The target is a PaREP1 domain-containing protein from the TACK group of archaea: MEGRVDIYLSDAEEFLNEAIEEFNNGVKSGDQLKIRDAAEKAWNAVVQATNALIFAFMKKVPASHWERRRLLRELELANQVIAQLGFRDRYSARERNFHELVFYEGIVDINDIKVELDKVRRYINDVKNVIQVISH

The starting binder is a nanobody (VHH), numbered sequentially along its chain rather than by an antibody scheme: EVQLVESGGGVVQPGGSLRLSCAASGFTVKKHILYWYRQAAGIERELIASILPGGRTIYVDSVKGRFTISRDNSENTMYLQMNSLRAEDTGLYYCATLYRRGGRITDVWGQGTLVTVSS

This is the structural model for those sequences.
């Protein structure tokens, strides 16, 4: 149990750290392809954190982003604290803002991306804290 | 209208204490995750403490054992008790929450209260 969840959380942290580093380098060098790649890494950080949450409570490994959203809804229905933290809506917002707008559409707004990266850090922290408090 | 207002900042000597308040309006603090952030000059805001809707509190290592987050549901207010203050605790302190309206999640931030730890 703890081993797979720890791997997902470690991967989430690594993706986010690499996303931040690549984003900063892309801004410094004016390389928009690096910024778009950083956005995809930030999105992958959210995916891994969400996999950790789902596995910790349901022992399931989602096969798609659609299944992850569906399983997040099941968790929210079953647990009031998870519902109050709004992980499903937050997951969908990060998918739109990183994966769709920045990575695929190439819409790069430096200040918006900085705000979005902070939201990923908070997402990961909230997932870690919920797993620690509720699963124990 | 949904709003957070911080207060209680001030100047204090190293080793001293301060109690910050975060008064909420337009929503019930009991049902929301609440955060304390701080921002030192020239550095991005950092999360330092959280209180979950269920009342569980979480701290980063640099403040653990010195800072205590709490809330008073009857006054709709969150607090941060800061003890054993150090120079590196100097900064602007913000409270924040995630607010849900019609299936959307938005960030709500206070304007901040300044804490200065100096000899």
């Amino acid at each position: 149990m703890e081993g797979r969840v720890d791997i997902y959380l470690s991967d989430a942290e690594e993706f986010l750290n690499e996303a931040i580093e690549e984003f900063n380098n892309g801004v410094k060098s004016g390389d928009q392809l690096k910024i778009r790649d950083a956005a995809e890494k930030a999105w992958n950080a959210v995916v891994q954190a969400t996999n950790a949450l789902i596995f910790a409570f349901m022992k399931k490994v989602p096969a798609s982003h659609w299944e992850r959203r569906r399983l997040l809804r099941e968790l929210e229905l079953a647990n009031q604290v998870i519902a109050q933290l709004g992980f499903r809506d937050r997951y969908s917002a990060r998918e739109r803002n990183f994966h769709e707008l920045v990575f695929y559409e190439g819409i790069v707004d430096i200040n918006d991306i900085k705000v979005e990266l902070d939201k990923v850090r908070r997402y990961i922290n909230d997932v870690k804290n919920v797993i620690q408090v509720i699963s124990h | 209208e949904v709003q957070l207002v911080e207060s209680g900042g001030g100047v204090v000597q190293p080793g001293g204490s301060l109690r910050l308040s975060c008064a909420a309006s337009g929503f019930t603090v009991k049902k929301h995750i609440l955060y304390w952030y701080r921002q030192a000059a020239g550095i991005e805001r950092e999360l330092i403490a959280s209180i979950l809707p269920g009342g569980r509190t979480i701290y980063v290592d640099s403040v653990k054992g010195r800072f205590t987050i709490s809330r008073d549901n009857s006054e709709n207010t969150m607090y941060l008790q800061m003890n054993s203050l150090r120079a590196e605790d100097t900064g602007l302190y913000y409270c924040a929450t995630l607010y849900r309206r019609g299936g959307r999640i938005t960030d709500v931030w206070g304007q901040g209260t300044l804490v200065t730890v100096s000899s």

The site is mostly helical. One stretch of the target offers hydrophobic Leu85 near charged Asp89 and Arg90, and another presents Arg122, Asp126, Asn129 and Val133. All three of the nanobody's CDR loops make contact. Every structure and outcome here is a computational prediction, untested by experiment.

Each variant mutates the working design, meaning the best nanobody so far.

## Variant 1: P53I

The binder's Pro53, in CDR2, rests against target Gln84. What happens with isoleucine in its place?

Prediction: Computed binding goes down sharply, and no reliable pose emerges. Proline restricts the backbone, so it may be holding this loop in shape.

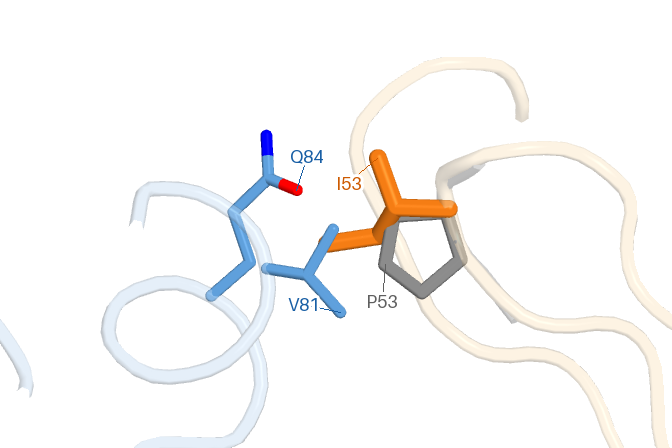
P53I laid onto the working design's pose near target Val81 and Gln84, with the old side chain gray, the new one orange and target residues blue. The close-ups each come from a single predicted structure, whose polar contacts are dashed; a bond that most other predictions lack is treated as absent in the text.

## Variant 2: G103S

Gly103 in CDR3 only grazes target Asp89. What does a small serine side chain do here?

Prediction: The variant scores far below the working design and cannot be placed with confidence. So faint a contact does not explain this; perhaps the loop needs a bend that glycine allows.

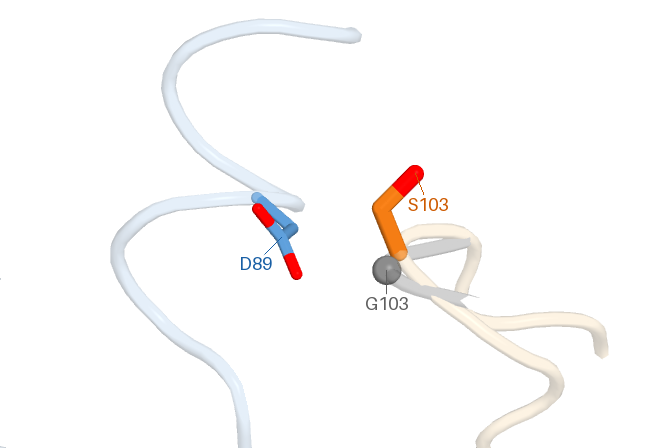
G103S beside target Asp89.

## Variant 3: L98F

Leu98 in CDR3 lies against target Arg90. How does a larger, aromatic phenylalanine compare?

Prediction: It is predicted to bind more tightly, and L98F joins the working design. Phe98 keeps target Arg90 and also reaches Leu85, while binder Arg100 gains contact with target Gly86. The ring plausibly covers a nonpolar surface that leucine cannot span.

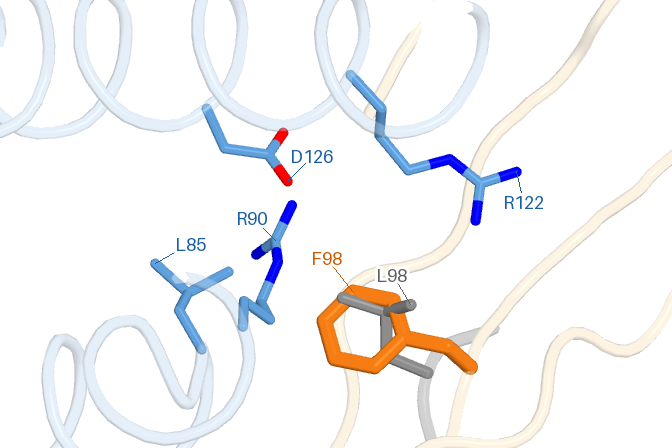
L98F among target Leu85, Arg90, Arg122 and Asp126.

## Variant 4: R100K and I105L

In CDR3, Arg100 forms a salt bridge with target Asp89, touches Gly86 and hydrogen-bonds to the Ala83 backbone. Binder Ile105 leans on target Asp89 and Arg90. What follows when each becomes a close chemical relative?

Prediction: The pair underperforms badly in silico, leaving the pose uncertain. Charge and hydrophobicity are preserved, which suggests that shape matters, though this variant cannot separate the two mutations.

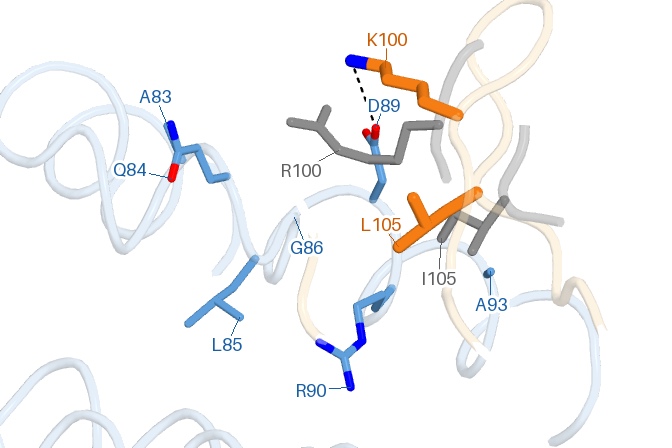
R100K and I105L near target Ala83, Gly86, Asp89 and Arg90.

## Variant 5: K31D and Y99V

Lys31 in CDR1 just brushes target Gln84, and Tyr99 in CDR3 has no lasting target contact. What comes of reversing the first residue's charge and shrinking the second?

Prediction: Computed binding goes up, and both mutations are kept. Asp31 and Val99 engage the target as little as their predecessors, so contacts offer no explanation. Overall charge or loop shape could be involved, and neither mutation can be credited alone.

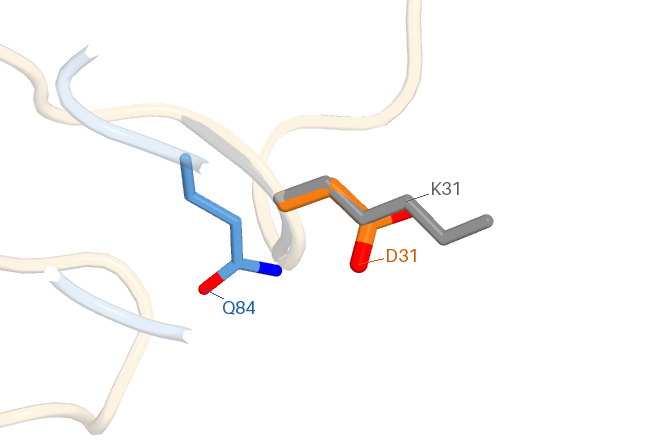
K31D beside target Gln84.

## Variant 6: F98R

Binder Phe98 spans target Leu85 and Arg90. How does a long, charged arginine fare there?

Prediction: The variant is expected to be a much weaker binder, with no dependable pose. A positive charge probably suits neither the target's hydrophobic Leu85 nor its positive Arg90.

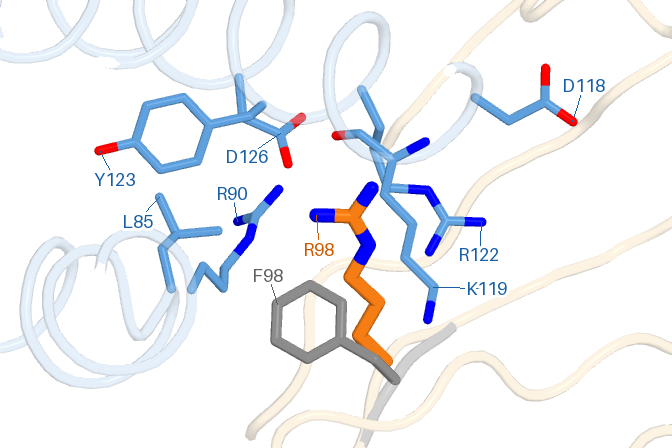
F98R laid onto the working design's pose, near target Leu85, Arg90 and Arg122.

## Variant 7: L52A

In the working design, CDR2's Leu52 contacts target Leu85. What if it is trimmed to alanine?

Prediction: Computed binding drops steeply. Ala52 loses target Leu85 and only skims Asn129, so its methyl group likely leaves a gap in the hydrophobic packing.

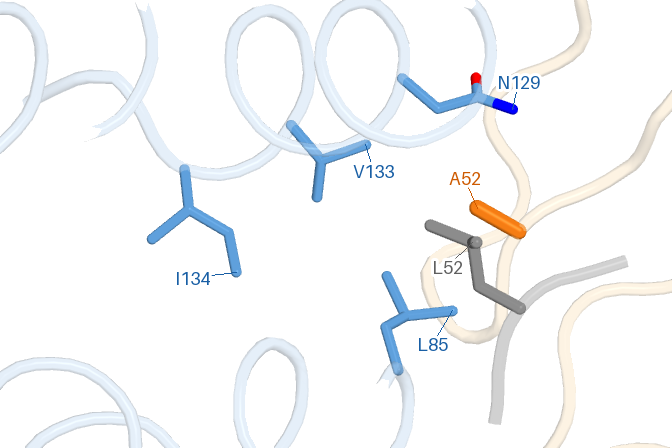
L52A with target Leu85, Asn129, Val133 and Ile134.

## Variant 8: I105W and D107N

In CDR3, Ile105 sits on target Asp89 and Arg90, while Asp107 forms salt bridges with target Lys119 and Arg122. What do a bulky tryptophan and a neutral asparagine do together?

Prediction: The variant scores far below the working design, and the nanobody adopts a different pose. Its Trp105 meets target Phe57, Val133 and Ile134, and its Asn107 hydrogen-bonds to target Asn79 and the Ala78 backbone. These new contacts probably reflect disruption of the original fit, which either mutation could cause.

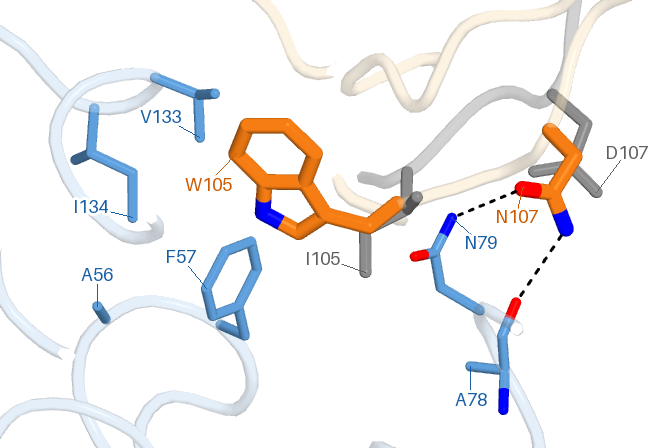
I105W and D107N, with the old binder laid onto the new pose, near target Phe57, Ala78, Asn79, Val133 and Ile134.

## Variant 9: D107N

What about D107N alone, which keeps the size but removes the charge facing target Lys119 and Arg122?

Prediction: This variant is predicted to bind far more weakly, and its placement is unresolved. Asparagine can hydrogen-bond but cannot form salt bridges, so the negative charge appears to be what counts.

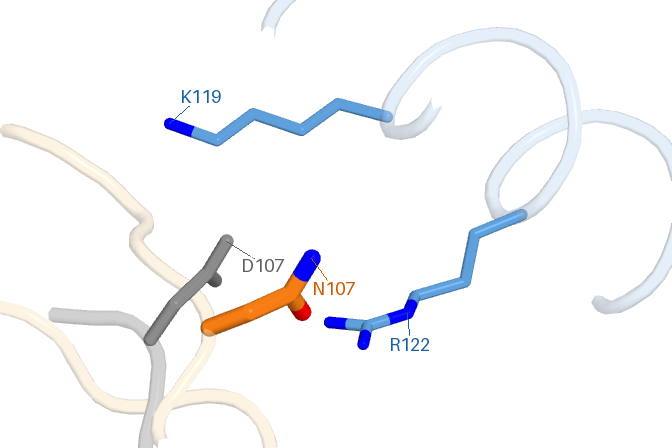
D107N laid onto the working design's pose, beside target Lys119 and Arg122.

## Variant 10: I105Y

Binder Ile105 lies across target Asp89 and Arg90. How does tyrosine, with its ring and hydroxyl, compare?

Prediction: It underperforms heavily in silico, and no convincing pose is found. The ring may be too large for the space.

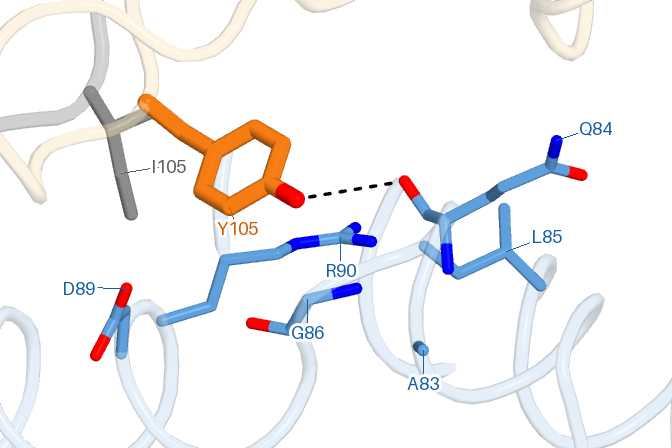
I105Y near target Leu85, Gly86, Asp89 and Arg90.

## Variant 11: I105T

Threonine branches like isoleucine but is smaller and polar. What happens when it takes over Ile105's place against target Asp89 and Arg90?

Prediction: Computed binding goes down, though less than with tyrosine. Thr105 scarcely reaches either residue, and binder Asp107 loses its salt bridge to target Lys119. Looser packing may let the neighboring part of CDR3 shift.

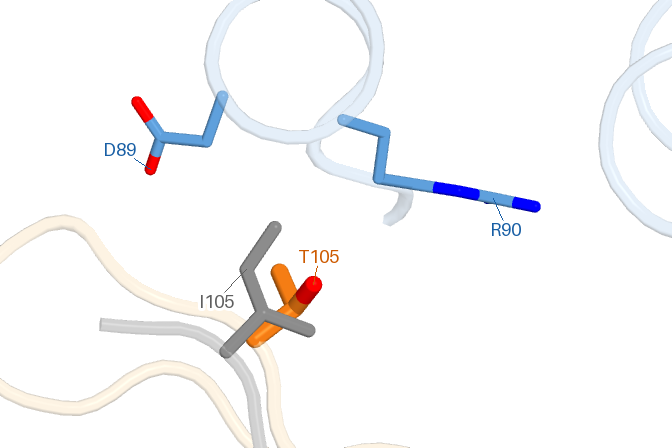
I105T beside target Asp89 and Arg90.

## Variant 12: R100K

Binder Arg100 engages target Asp89, Gly86 and the Ala83 backbone. What does lysine do here as the only mutation?

Prediction: A much weaker binder is expected. Lys100 retains the salt bridge to Asp89 but loses the other contacts. Arginine's broad guanidinium group seems to serve several partners at once in a way that lysine's amine cannot.

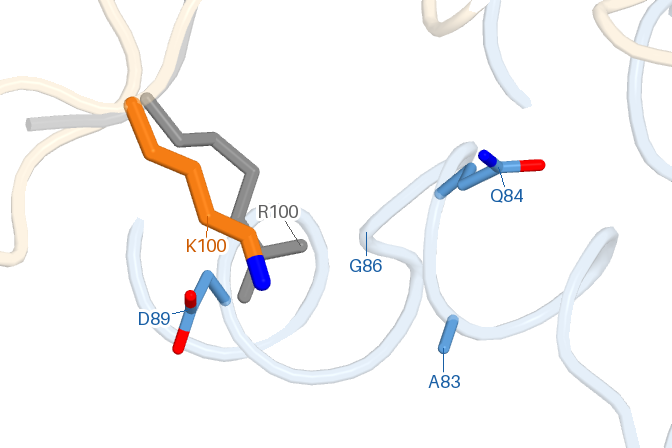
R100K with target Ala83, Gln84, Gly86 and Asp89.

## Variant 13: Y35W and A96W

Tyr35 in CDR1 nestles against target Arg122 and Asp126, hydrogen-bonding to the latter. Ala96 in CDR3 lightly touches target Arg122. What if both become tryptophan?

Prediction: The variant scores far below the working design and has no well-defined pose. Two large rings may crowd Arg122, and tyrosine's hydroxyl is gone, but the effects cannot be separated.

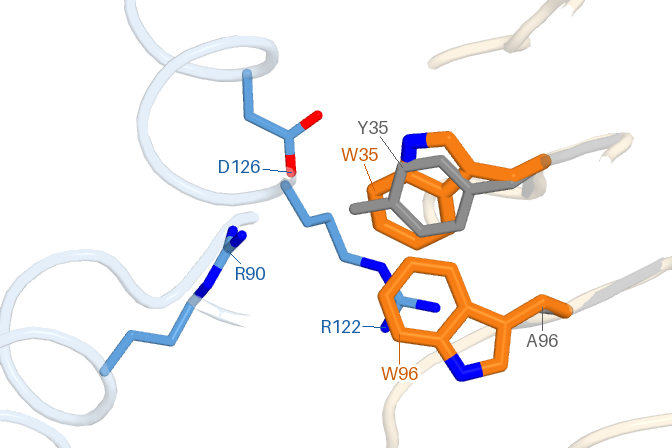
Y35W and A96W laid onto the working design's pose, near target Arg90, Arg122 and Asp126.

## Variant 14: F98V

Binder Phe98 covers target Leu85 and Arg90. How does valine, also hydrophobic but compact, perform?

Prediction: Computed binding falls a long way, with no trustworthy pose. Valine is probably too short to reach both residues, consistent with phenylalanine's advantage over leucine.

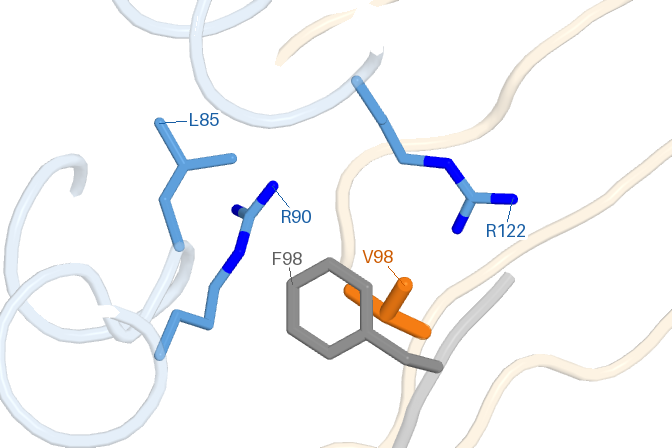
F98V with target Leu85, Arg90 and Arg122.

## Variant 15: F98L and R100K

Binder Phe98 contacts target Leu85 and Arg90, and binder Arg100 contacts target Ala83, Gly86 and Asp89. What happens when the starting leucine returns alongside lysine?

Prediction: The combination is predicted to bind much more weakly. Leu98 keeps only Arg90, and Lys100 only Asp89, matching their behavior in earlier comparisons. Binder Pro53 and Ile105 pick up target Leu85 and Gly86 respectively, but binder Arg104 approaches target Arg96, which may add repulsion.

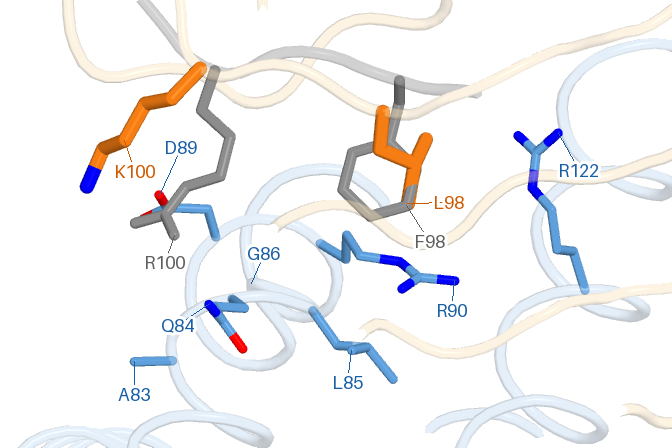
F98L and R100K near target Ala83, Leu85, Gly86, Asp89 and Arg90.

## Variant 16: Y35I

Binder Tyr35 presses on target Arg122 and hydrogen-bonds to Asp126. What does a nonpolar isoleucine do there?

Prediction: It underperforms by a wide margin in silico, without a settled pose. Isoleucine has neither a flat ring to lay against arginine nor a hydroxyl for aspartate, and either loss could matter.

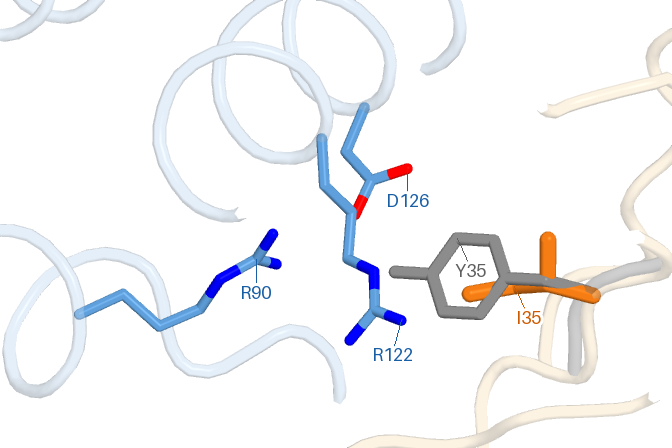
Y35I laid onto the working design's pose, near target Arg90, Arg122 and Asp126.

## Variant 17: I58L

Ile58 in CDR2 touches target Asn129. What changes with leucine, which has the same atoms but branches farther from the backbone?

Prediction: The variant is expected to be a stronger binder and becomes the working design. Leu58 reaches target Asn125 and Lys128 as well as Asn129. Elsewhere, binder Ile33 gains contact with target Asp126, and framework Tyr37 meets target Asp118 and hydrogen-bonds to it. The new shape may seat the nanobody better along this helix.

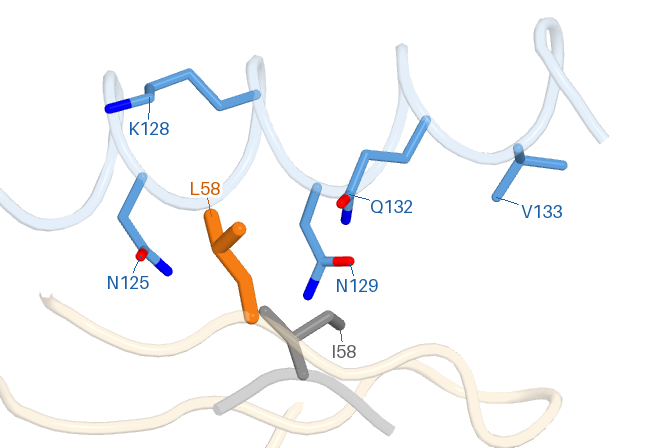
I58L with target Asn125, Lys128 and Asn129.

## Variant 18: L58N and I105L

Binder Leu58 lies along target Asn125, Lys128 and Asn129, and binder Ile105 against target Asp89 and Arg90. What results from making the first polar and moving the branch of the second?

Prediction: The variant scores below the working design. Asn58 only grazes Asn125 and Asn129, while Leu105 keeps Arg90 but trades target Asp89 for Gly86. Binder Ser50, Thr57 and Arg100 lose hydrogen bonds to target Asn129, Gln132 and Ala83 respectively. Both loops seem to loosen, though each mutation's share is unknown.

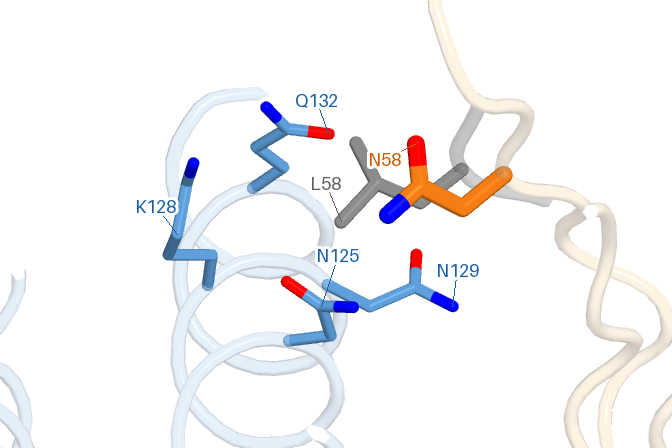
L58N with target Asn125, Lys128, Asn129 and Gln132.

## The resulting design

The best design carries K31D, I58L, L98F and Y99V, and is predicted to bind far more tightly than the start, with a confidently modelled interface.

Its sequence is: EVQLVESGGGVVQPGGSLRLSCAASGFTVKDHILYWYRQAAGIERELIASILPGGRTLYVDSVKGRFTISRDNSENTMYLQMNSLRAEDTGLYYCATFVRRGGRITDVWGQGTLVTVSS

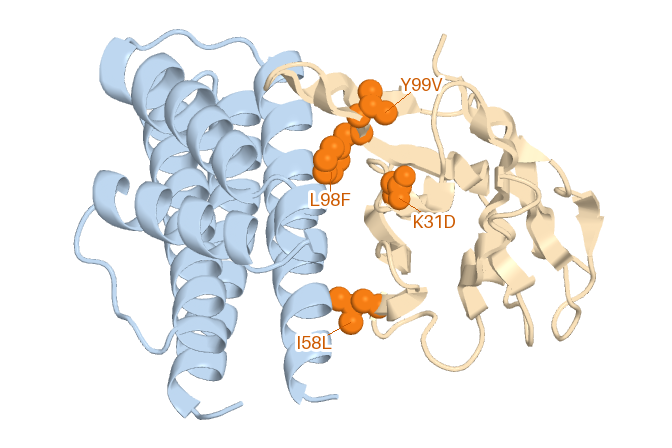
The whole final complex, with the target pale blue, the binder pale orange and side chains that differ from the start as orange spheres.

## What does this target want from a binder?

In CDR3, the predictions favor aromatic Phe98 across target Leu85 and Arg90, and Arg100 to reach both target Asp89 and the Ala83 backbone. They also favor medium-sized, hydrophobic Ile105 against target Asp89 and Arg90, and negative Asp107 facing target Lys119 and Arg122.

In the other loops, they favor the ring and hydroxyl of Tyr35 against target Arg122 and Asp126, hydrophobic Leu52 on target Leu85, and Leu58 along the helix bearing target Asn125 and Asn129. Binder Pro53 and Gly103 appear worth keeping, possibly for loop shape, while binder Asp31 and Val99 are supported only as a pair.

The predictions argue against shrinking binder position 52 or 98, putting a positive charge at 98, neutralizing 107, or placing an aromatic or small polar side chain at 105. They also disfavor lysine at 100, where matching the target's charge seems insufficient without arginine's shape and hydrogen bonding.